Reading a nanobody interface, one trial at a time

The target is a phosphomevalonate dehydratase large subunit-like domain-containing protein from Clostridium symbiosum, possibly just one domain of it: MITDKDLQDTRERLCNEPGTIDFAMFGCPHITIRQVGIIAKVCEGRKFKVDTWLLTSSLTRELADRMGYLSIIQRAGGHIIADTCIDVPPCWKPYYGSVGVTDSPKCAYYNEIRGIKFLIRPLEEAVEAAISGKVVK

The starting nanobody is: QVQLVESGGGLVQAGGSLRLSCAASGFLVSDALTAWYRQAPGKEREWVAAIGVIGGELKYADSVKGRFTISRDNAKNTVYLQMNSLKPEDTAVYYCYVLLDGEYWGQGTQVTVSA

Here is the predicted structure of the unmutated complex.
């Protein structure tokens, strides 16, 4: 299992590295309605430059729909996928070996063994990176 | 409702070519991650190729790079897999796959490559 030390070590390695990214993932663990709302606010009226995936529970996705966040994210080109995890092999295989952005050290740690290098930034900065296609300093 | 219908499979000699088609309905292929997977008898289903959502980045498993080409025709709402230089180990059922608001699979089309 992941320890607090494993998460901190992962964060320290990946928090300051800039670079171009191939996709964005916000999940592992599933994100909350508050996090969905923040993402919607940042991306509203804008377009993601890279594939952007939000992983939530079914309840959170339903709430996001009712609150208008889902349509905002969809118009920006993003997706909310319910009840999946990055550990589910079929759906995330296409991203193995690529570079992503996330706000989650757990997401980054779990996927290092799958050959995905996740650059880590606070949530709003990671969303900006998904819009621009790169993580800046 | 999402529907995916594969076609184009068949029997082909090693070194030959086939083109698989996946006709989609209920969503736009340009809005989804689209991919091909395959499953040989007695083996686990494995990823073959994908088209990313934004920008349409093309991705391939190492075993097929340089031989297979994934593409899509947005006007026909169809995803293709052009398979060249086929080998007996490419023999499998090929499945069209879509990631959108969940996972969606086609029923599969058989490809058999004879030595």
């Amino acid at each position: 299992m992941i320890t607090d030390k494993d998460l901190q070590d992962t964060r320290e390695r990946l928090c300051n590295e800039p670079g171009t990214i191939d996709f964005a993932m916000f999940g592992c663990p599933h994100i909350t309605i508050r996090q969905v709302g923040i993402i919607a606010k940042v991306c509203e009226g804008r377009k993601f430059k890279v594939d952007t995936w939000l992983l939530t529970s079914s309840l959170t996705r339903e709430l996001a729909d009712r609150m208008g966040y889902l349509s905002i994210i969809q118009r920006a080109g993003g997706h909310i996928i319910a009840d999946t995890c990055i550990d589910v092999p079929p759906c995330w295989k296409p991203y193995y070996g690529s570079v992503g952005v996330t706000d989650s050290p757990k997401c980054a740690y779990y996927n290092e063994i799958r050959g995905i290098k996740f650059l880590i930034r606070p949530l709003e900065e990671a969303v900006e990176a998904a819009i621009s296609g790169k993580v800046v300093k | 409702q999402v529907q995916l219908v594969e076609s184009g499979g068949g029997l082909v000699q090693a070194g030959g070519s086939l083109r698989l088609s996946c006709a989609a309905s209920g969503f736009l292929v340009s809005d989804a991650l689209t991919a091909w997977y395959r499953q040989a008898p007695g083996k686990e289903r494995e990823w073959v190729a994908a088209i990313g959502v934004i920008g349409g980045e093309l991705k391939y498993a190492d075993s097929v790079k340089g031989r297979f080409t994934i593409s899509r025709d947005n006007a026909k709402n169809t995803v293709y897999l052009q398979m060249n230089s086929l080998k007996p180990e490419d023999t499998a059922v090929y499945y069209c796959y879509v990631l959108l608001d969940g996972e969606y699979w086609g029923q599969g089309t058989q490809v058999t490559v004879s030595a």

The site spans the target's Phe48 to Trp53, Gly77 to Ile81, and Pro90 to Tyr95. The nanobody meets it with all three CDR loops and some framework. Numbering is sequential along each chain, without an antibody scheme. Every structure and outcome here is a computed estimate, and none has been measured. Each trial alters the parent sequence, meaning the best nanobody so far.

1. The binder's Ile54, in CDR2, rests against target Phe48, Lys49, Val50 and Gly77, and its backbone hydrogen-bonds to Asp51. What does p.Ile54Thr do? Prediction: a large loss, with no reliable bound arrangement. The smaller, polar threonine may give up packing that this sequence depends on. Ile54 stays.

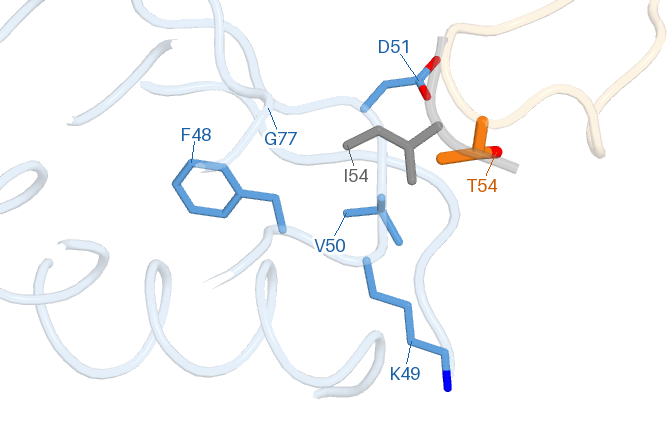
The p.Ile54Thr replacement near target Phe48, Lys49, Val50, Asp51 and Gly77, with the old side chain gray, the new one orange and target residues blue. Throughout, dashed lines are the polar contacts of just the one model drawn; a bond that most other predictions lack is treated as absent in the text.

2. The binder's Gly52, also in CDR2, only grazes target Asp51. How does p.Gly52Met fare? Prediction: computed binding goes up sharply. Methionine lies against target Pro94 and Tyr95, probably filling space that glycine leaves empty, and this seems to outweigh two packing contacts lost elsewhere. Met52 joins the parent sequence.

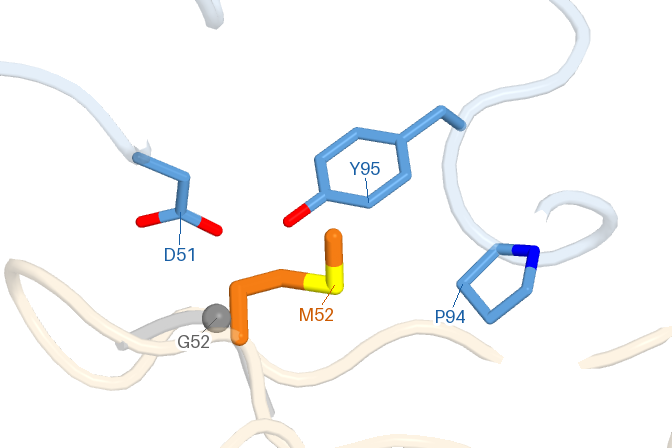
The p.Gly52Met replacement with target Asp51, Pro94 and Tyr95.

3. The binder's Ile54 now contacts target Phe48 through Asp51, while Gly55 has no lasting partner. What follows from p.Ile54Thr/p.Gly55Arg? Prediction: affinity increases in the model, and both are kept. Thr54 hydrogen-bonds to target Asp51 and the Val50 backbone, and Arg55 to the Lys49 backbone. Polar bonds plausibly compensate for lost hydrophobic bulk. The contrast with trial 1 could come from Met52, Arg55 or both.

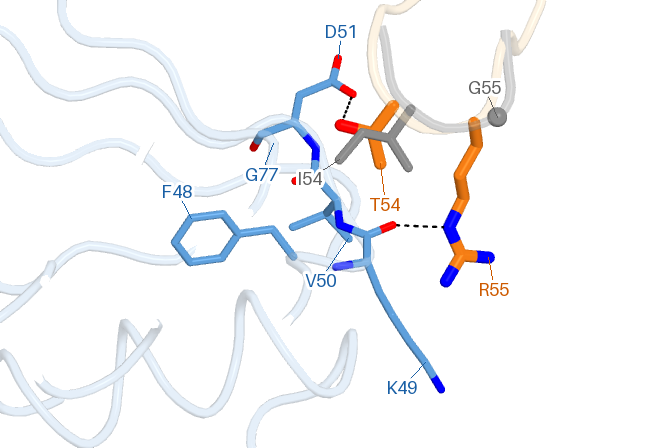
The p.Ile54Thr/p.Gly55Arg pair with target Phe48, Lys49, Val50, Asp51 and Gly77.

4. The binder's Met52 sits on target Pro94 and Tyr95. What about a ring, p.Met52Tyr? Prediction: essentially no change. Tyrosine keeps both partners, reaches target Asp51 and bonds to the Pro94 backbone, but the binder's Lys59 loses its own bond to that backbone and Thr54 its packing on Asp51. These shifts may cancel. Met52 remains.

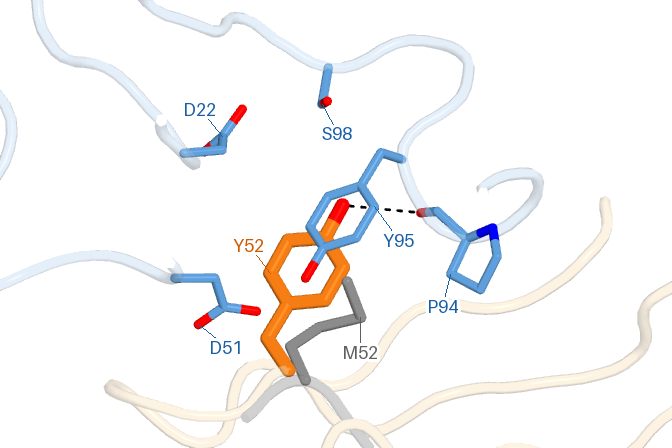
The p.Met52Tyr replacement with target Asp22, Asp51, Pro94, Tyr95 and Ser98.

5. The binder's Leu33, in CDR1, leans on target Trp53 and Tyr95, and Arg55 bonds to the target's Lys49 backbone. What is the effect of p.Leu33Ser/p.Arg55His? Prediction: the pair is expected to destabilize the complex severely, leaving its geometry uncertain, and is dropped. Serine would cover the aromatic rings poorly, though histidine may share the blame.

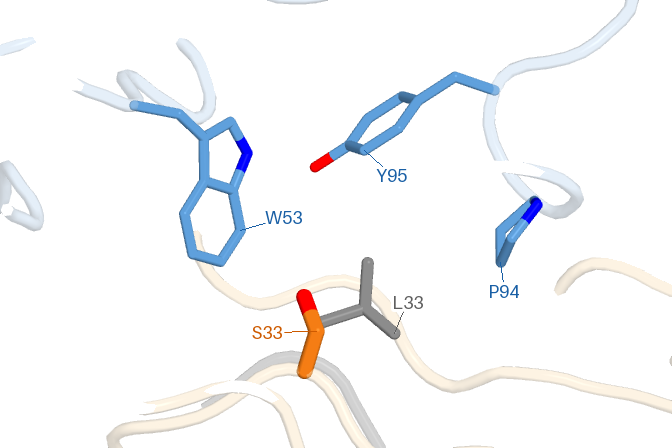
The p.Leu33Ser replacement with target Trp53, Pro94 and Tyr95.

6. In the binder's CDR3, Leu99 contacts target Trp53, Ile81 and Trp92. Leu100 skims Trp53 and His79 to Ile81, and Asp101 skims Arg61 and Ile80 to Ala82. How does p.Leu99Phe/p.Leu100Phe/p.Asp101Glu compare? Prediction: computed binding falls steeply, so none is kept. Yet Phe99 adds target Cys91, and Glu101 forms a salt bridge with Arg61 and a hydrogen bond to Gln74. The binder's Glu103 leaves Cys91, but the contacts do not explain so large a drop.

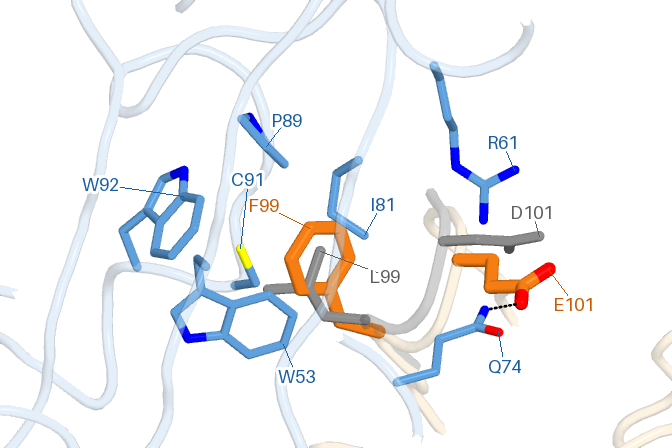
The p.Leu99Phe and p.Asp101Glu replacements with target Trp53, Arg61, Gln74, Ile81, Cys91 and Trp92.

7. The binder's Asp31, in CDR1, bonds through its backbone to target His79, and Leu100 remains at the fringe. What comes of p.Asp31Glu/p.Leu100His? Prediction: the modelled effect is neutral. Glu31 keeps the bond, which needs no particular side chain, and His100 is as peripheral as leucine. The parent sequence stands.

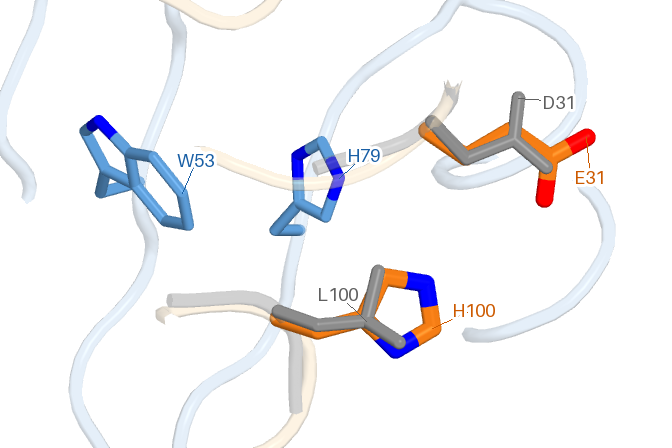
The p.Asp31Glu/p.Leu100His pair with target Trp53 and His79.

8. The binder's Arg55 bonds to the target's Lys49 backbone, Tyr97 in CDR3 touches Cys91, and Leu99 meets Trp53, Ile81 and Trp92. What does p.Arg55Lys/p.Tyr97Phe/p.Leu99His bring? Prediction: a clear computed gain, and all three carry forward. Lys55 gives up the bond, Phe97 stays on Cys91, and His99 keeps leucine's partners while adding a hydrogen bond to the Cys91 backbone. The binder's Asp101 and Glu103 gain bonds to target Ala82 and Thr84, respectively. CDR3 may be better seated, but no single replacement can take the credit.

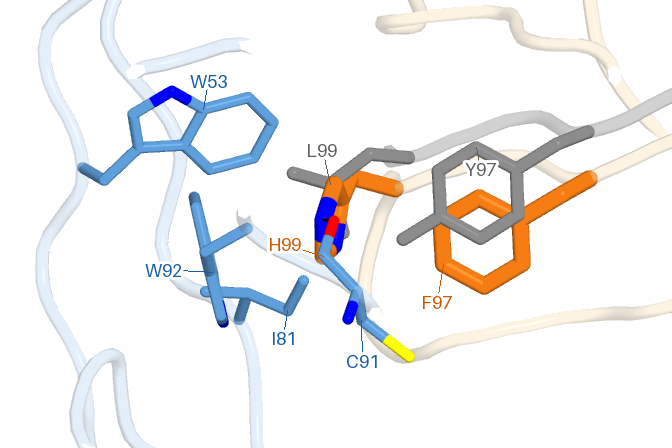
The p.Tyr97Phe and p.Leu99His replacements with target Trp53, Ile81, Cys91 and Trp92.

9. The binder's Asp101 now lies against target Arg61 and pairs backbone to backbone with Ala82. What happens with p.Asp101Ile? Prediction: the predicted effect is strongly negative, and aspartate stays. Isoleucine preserves both contacts, although the binder's Val53 slips off target Trp53. Removing a negative charge beside arginine is a plausible cause, though trial 6 suggests that charge here is no guarantee.

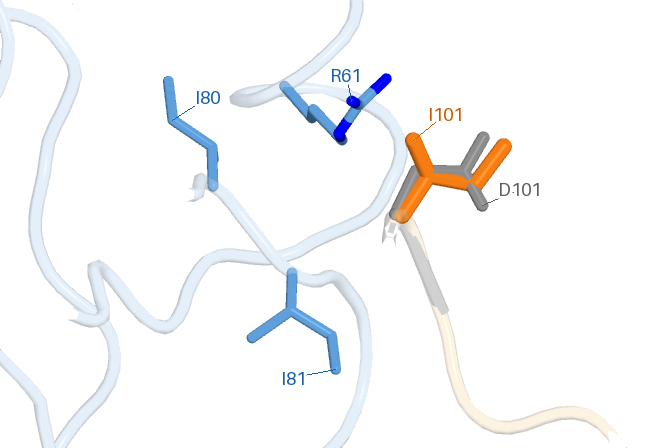
The p.Asp101Ile replacement with target Arg61, Ile80 and Ile81.

10. The binder's Val53, in CDR2, nestles among target Asp51, Trp53 and His79, while Leu100 brushes Trp53, Ile80 and Ile81. Where does p.Val53Lys/p.Leu100Val lead? Prediction: modelled affinity decreases greatly, and both are discarded. Lys53 bonds to the target's Gly77 backbone and the Val100 backbone to His79. However, position 53 loses Asp51 and Trp53, and the binder's Asp101 loses Arg61 and Ala82, which probably costs more.

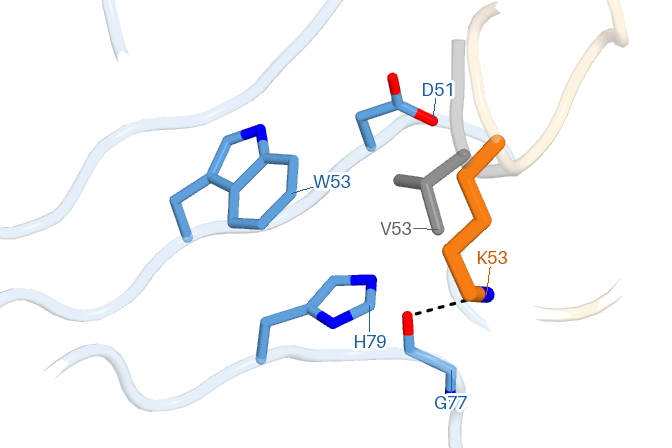
The p.Val53Lys replacement with target Asp51, Trp53, Gly77 and His79.

11. The binder's Leu33 and Val53 both touch target Trp53, with Leu33 also on Tyr95 and Val53 on Asp51 and His79. What results from p.Leu33Gly/p.Val53Ile? Prediction: a heavy computed loss, without a dependable docking, so neither is adopted. As in trial 5, stripping away leucine is a likely cause, but crowding by isoleucine cannot be excluded.

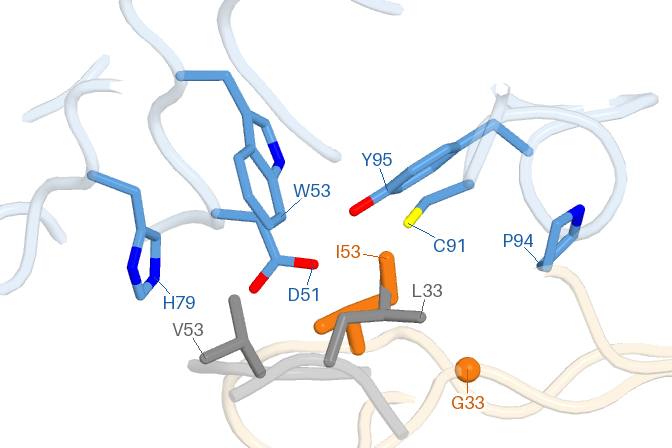
The p.Leu33Gly/p.Val53Ile pair with target Asp51, Trp53, His79, Cys91, Pro94 and Tyr95.

12. With the binder's Val53 still against target Asp51, Trp53 and His79, what does p.Val53Arg do alone? Prediction: it is predicted to destabilize the complex greatly. Arginine hydrogen-bonds to His79, and through its backbone to Asp51, but like lysine it no longer packs against Asp51 or Trp53. A compact nonpolar side chain appears to fit better than a long charged one. Valine is retained.

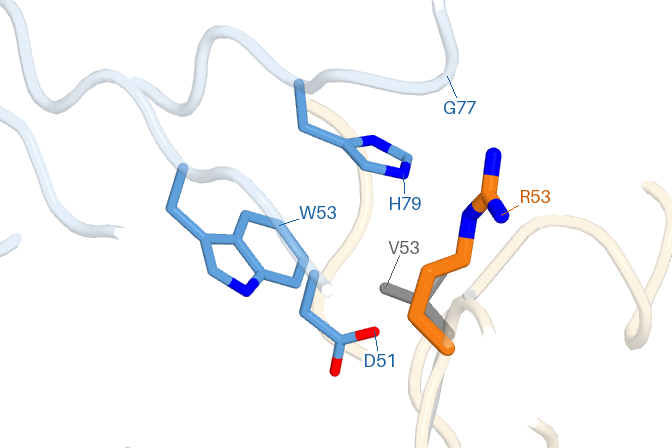
The p.Val53Arg replacement with target Asp51, Trp53, Gly77 and His79.

13. The binder's Leu100 makes only glancing contact with target Trp53, Ile80 and Ile81. How does p.Leu100Phe perform by itself? Prediction: computed binding holds about level, and leucine stays. Phenylalanine is equally marginal, which hints that the loss in trial 6 arose from its companions or the combination.

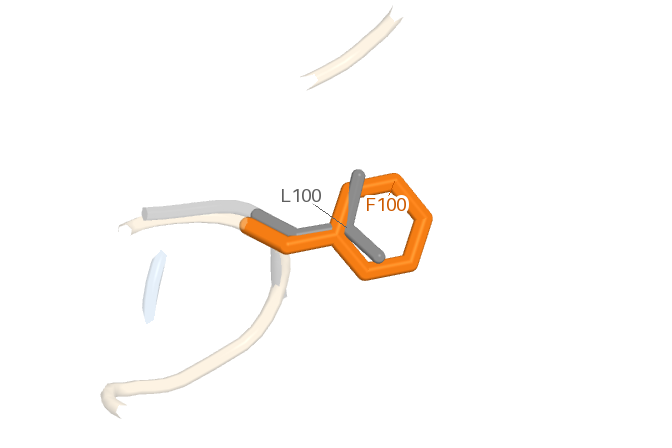
The p.Leu100Phe replacement, with no target residue near enough to draw.

14. The binder's Asp31 now just brushes target His79. What should we expect from p.Asp31Phe? Prediction: modelled affinity drops sharply, and no convincing complex emerges. Such faint contact does not explain this. Since glutamate was tolerated in trial 7, CDR1 may prefer an acidic or polar residue here. Asp31 remains.

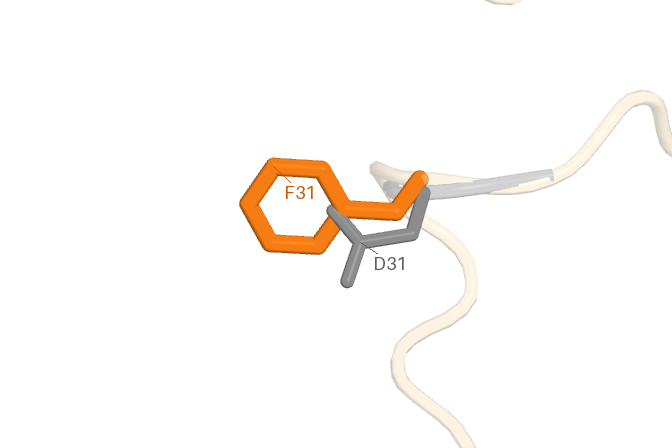
The p.Asp31Phe variant laid onto the earlier design's pose, with no target residue near enough to draw.

15. The binder's Met52 covers target Pro94 and Tyr95, Asp101 engages Arg61 and Ala82, and Gly102 grazes Ile81 and Ala82. What does p.Met52Asn/p.Asp101Leu/p.Gly102Phe produce? Prediction: a large predicted loss, with the nanobody's placement unresolved, so all are rejected. Reduced nonpolar cover at 52, lost charge at 101 and new bulk at 102 could each contribute.

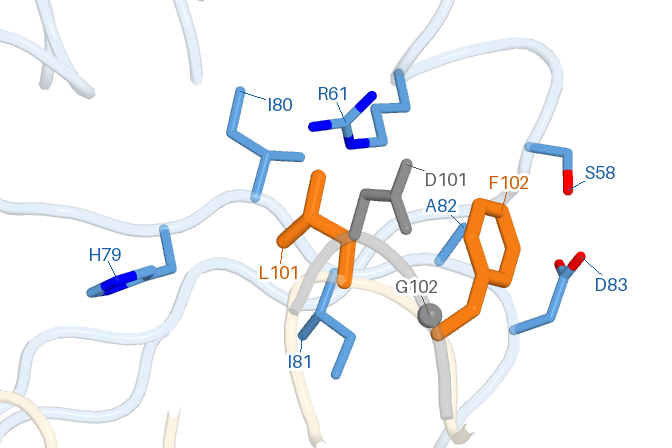
The p.Asp101Leu and p.Gly102Phe replacements laid onto the earlier design's pose, with target Ser58, Arg61 and His79 to Asp83.

The best design comes from trial 8 and differs from the start by p.Gly52Met/p.Ile54Thr/p.Gly55Lys/p.Tyr97Phe/p.Leu99His. Its interface is modelled with confidence, and it is predicted to bind far better than the starting nanobody: QVQLVESGGGLVQAGGSLRLSCAASGFLVSDALTAWYRQAPGKEREWVAAIMVTKGELKYADSVKGRFTISRDNAKNTVYLQMNSLKPEDTAVYYCFVHLDGEYWGQGTQVTVSA

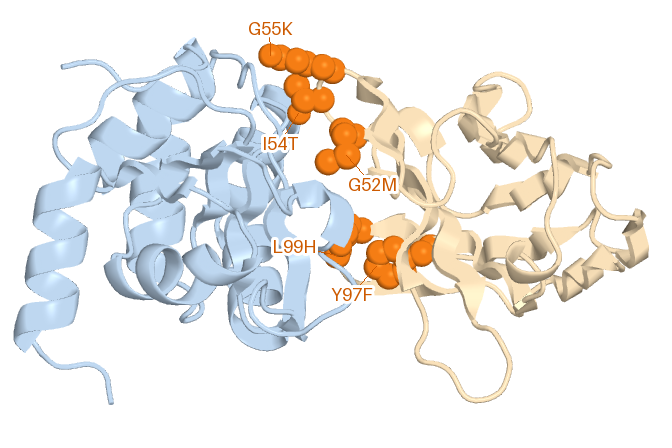
The whole final complex, with the target pale blue, the binder pale orange and side chains that differ from the start as orange spheres.

The predictions favor a binder that covers the target's rings with nonpolar side chains: methionine or tyrosine at 52 against Pro94 and Tyr95, leucine at 33 against Trp53 and Tyr95, and compact valine at 53 against Trp53 and His79. The binder's Tyr37, Trp47, Ala50 and Lys59, never varied, add contacts along target Pro90 to Ser98.

Around that core, the favored design has Thr54 hydrogen-bonding to target Asp51, Phe97 on Cys91, His99 both packing there and bonding to its backbone, Asp101 beside Arg61, and Glu103 at Thr84. Threonine, phenylalanine and histidine gained only in combinations, so their context matters. Binder position 100 appears tolerant.

The predictions argue against long positive side chains at binder position 53, a hydrophobic residue at 101, phenylalanine at 31 and, less certainly, shrinking Leu33. Extra hydrogen bonds or a salt bridge do not by themselves ensure better computed binding.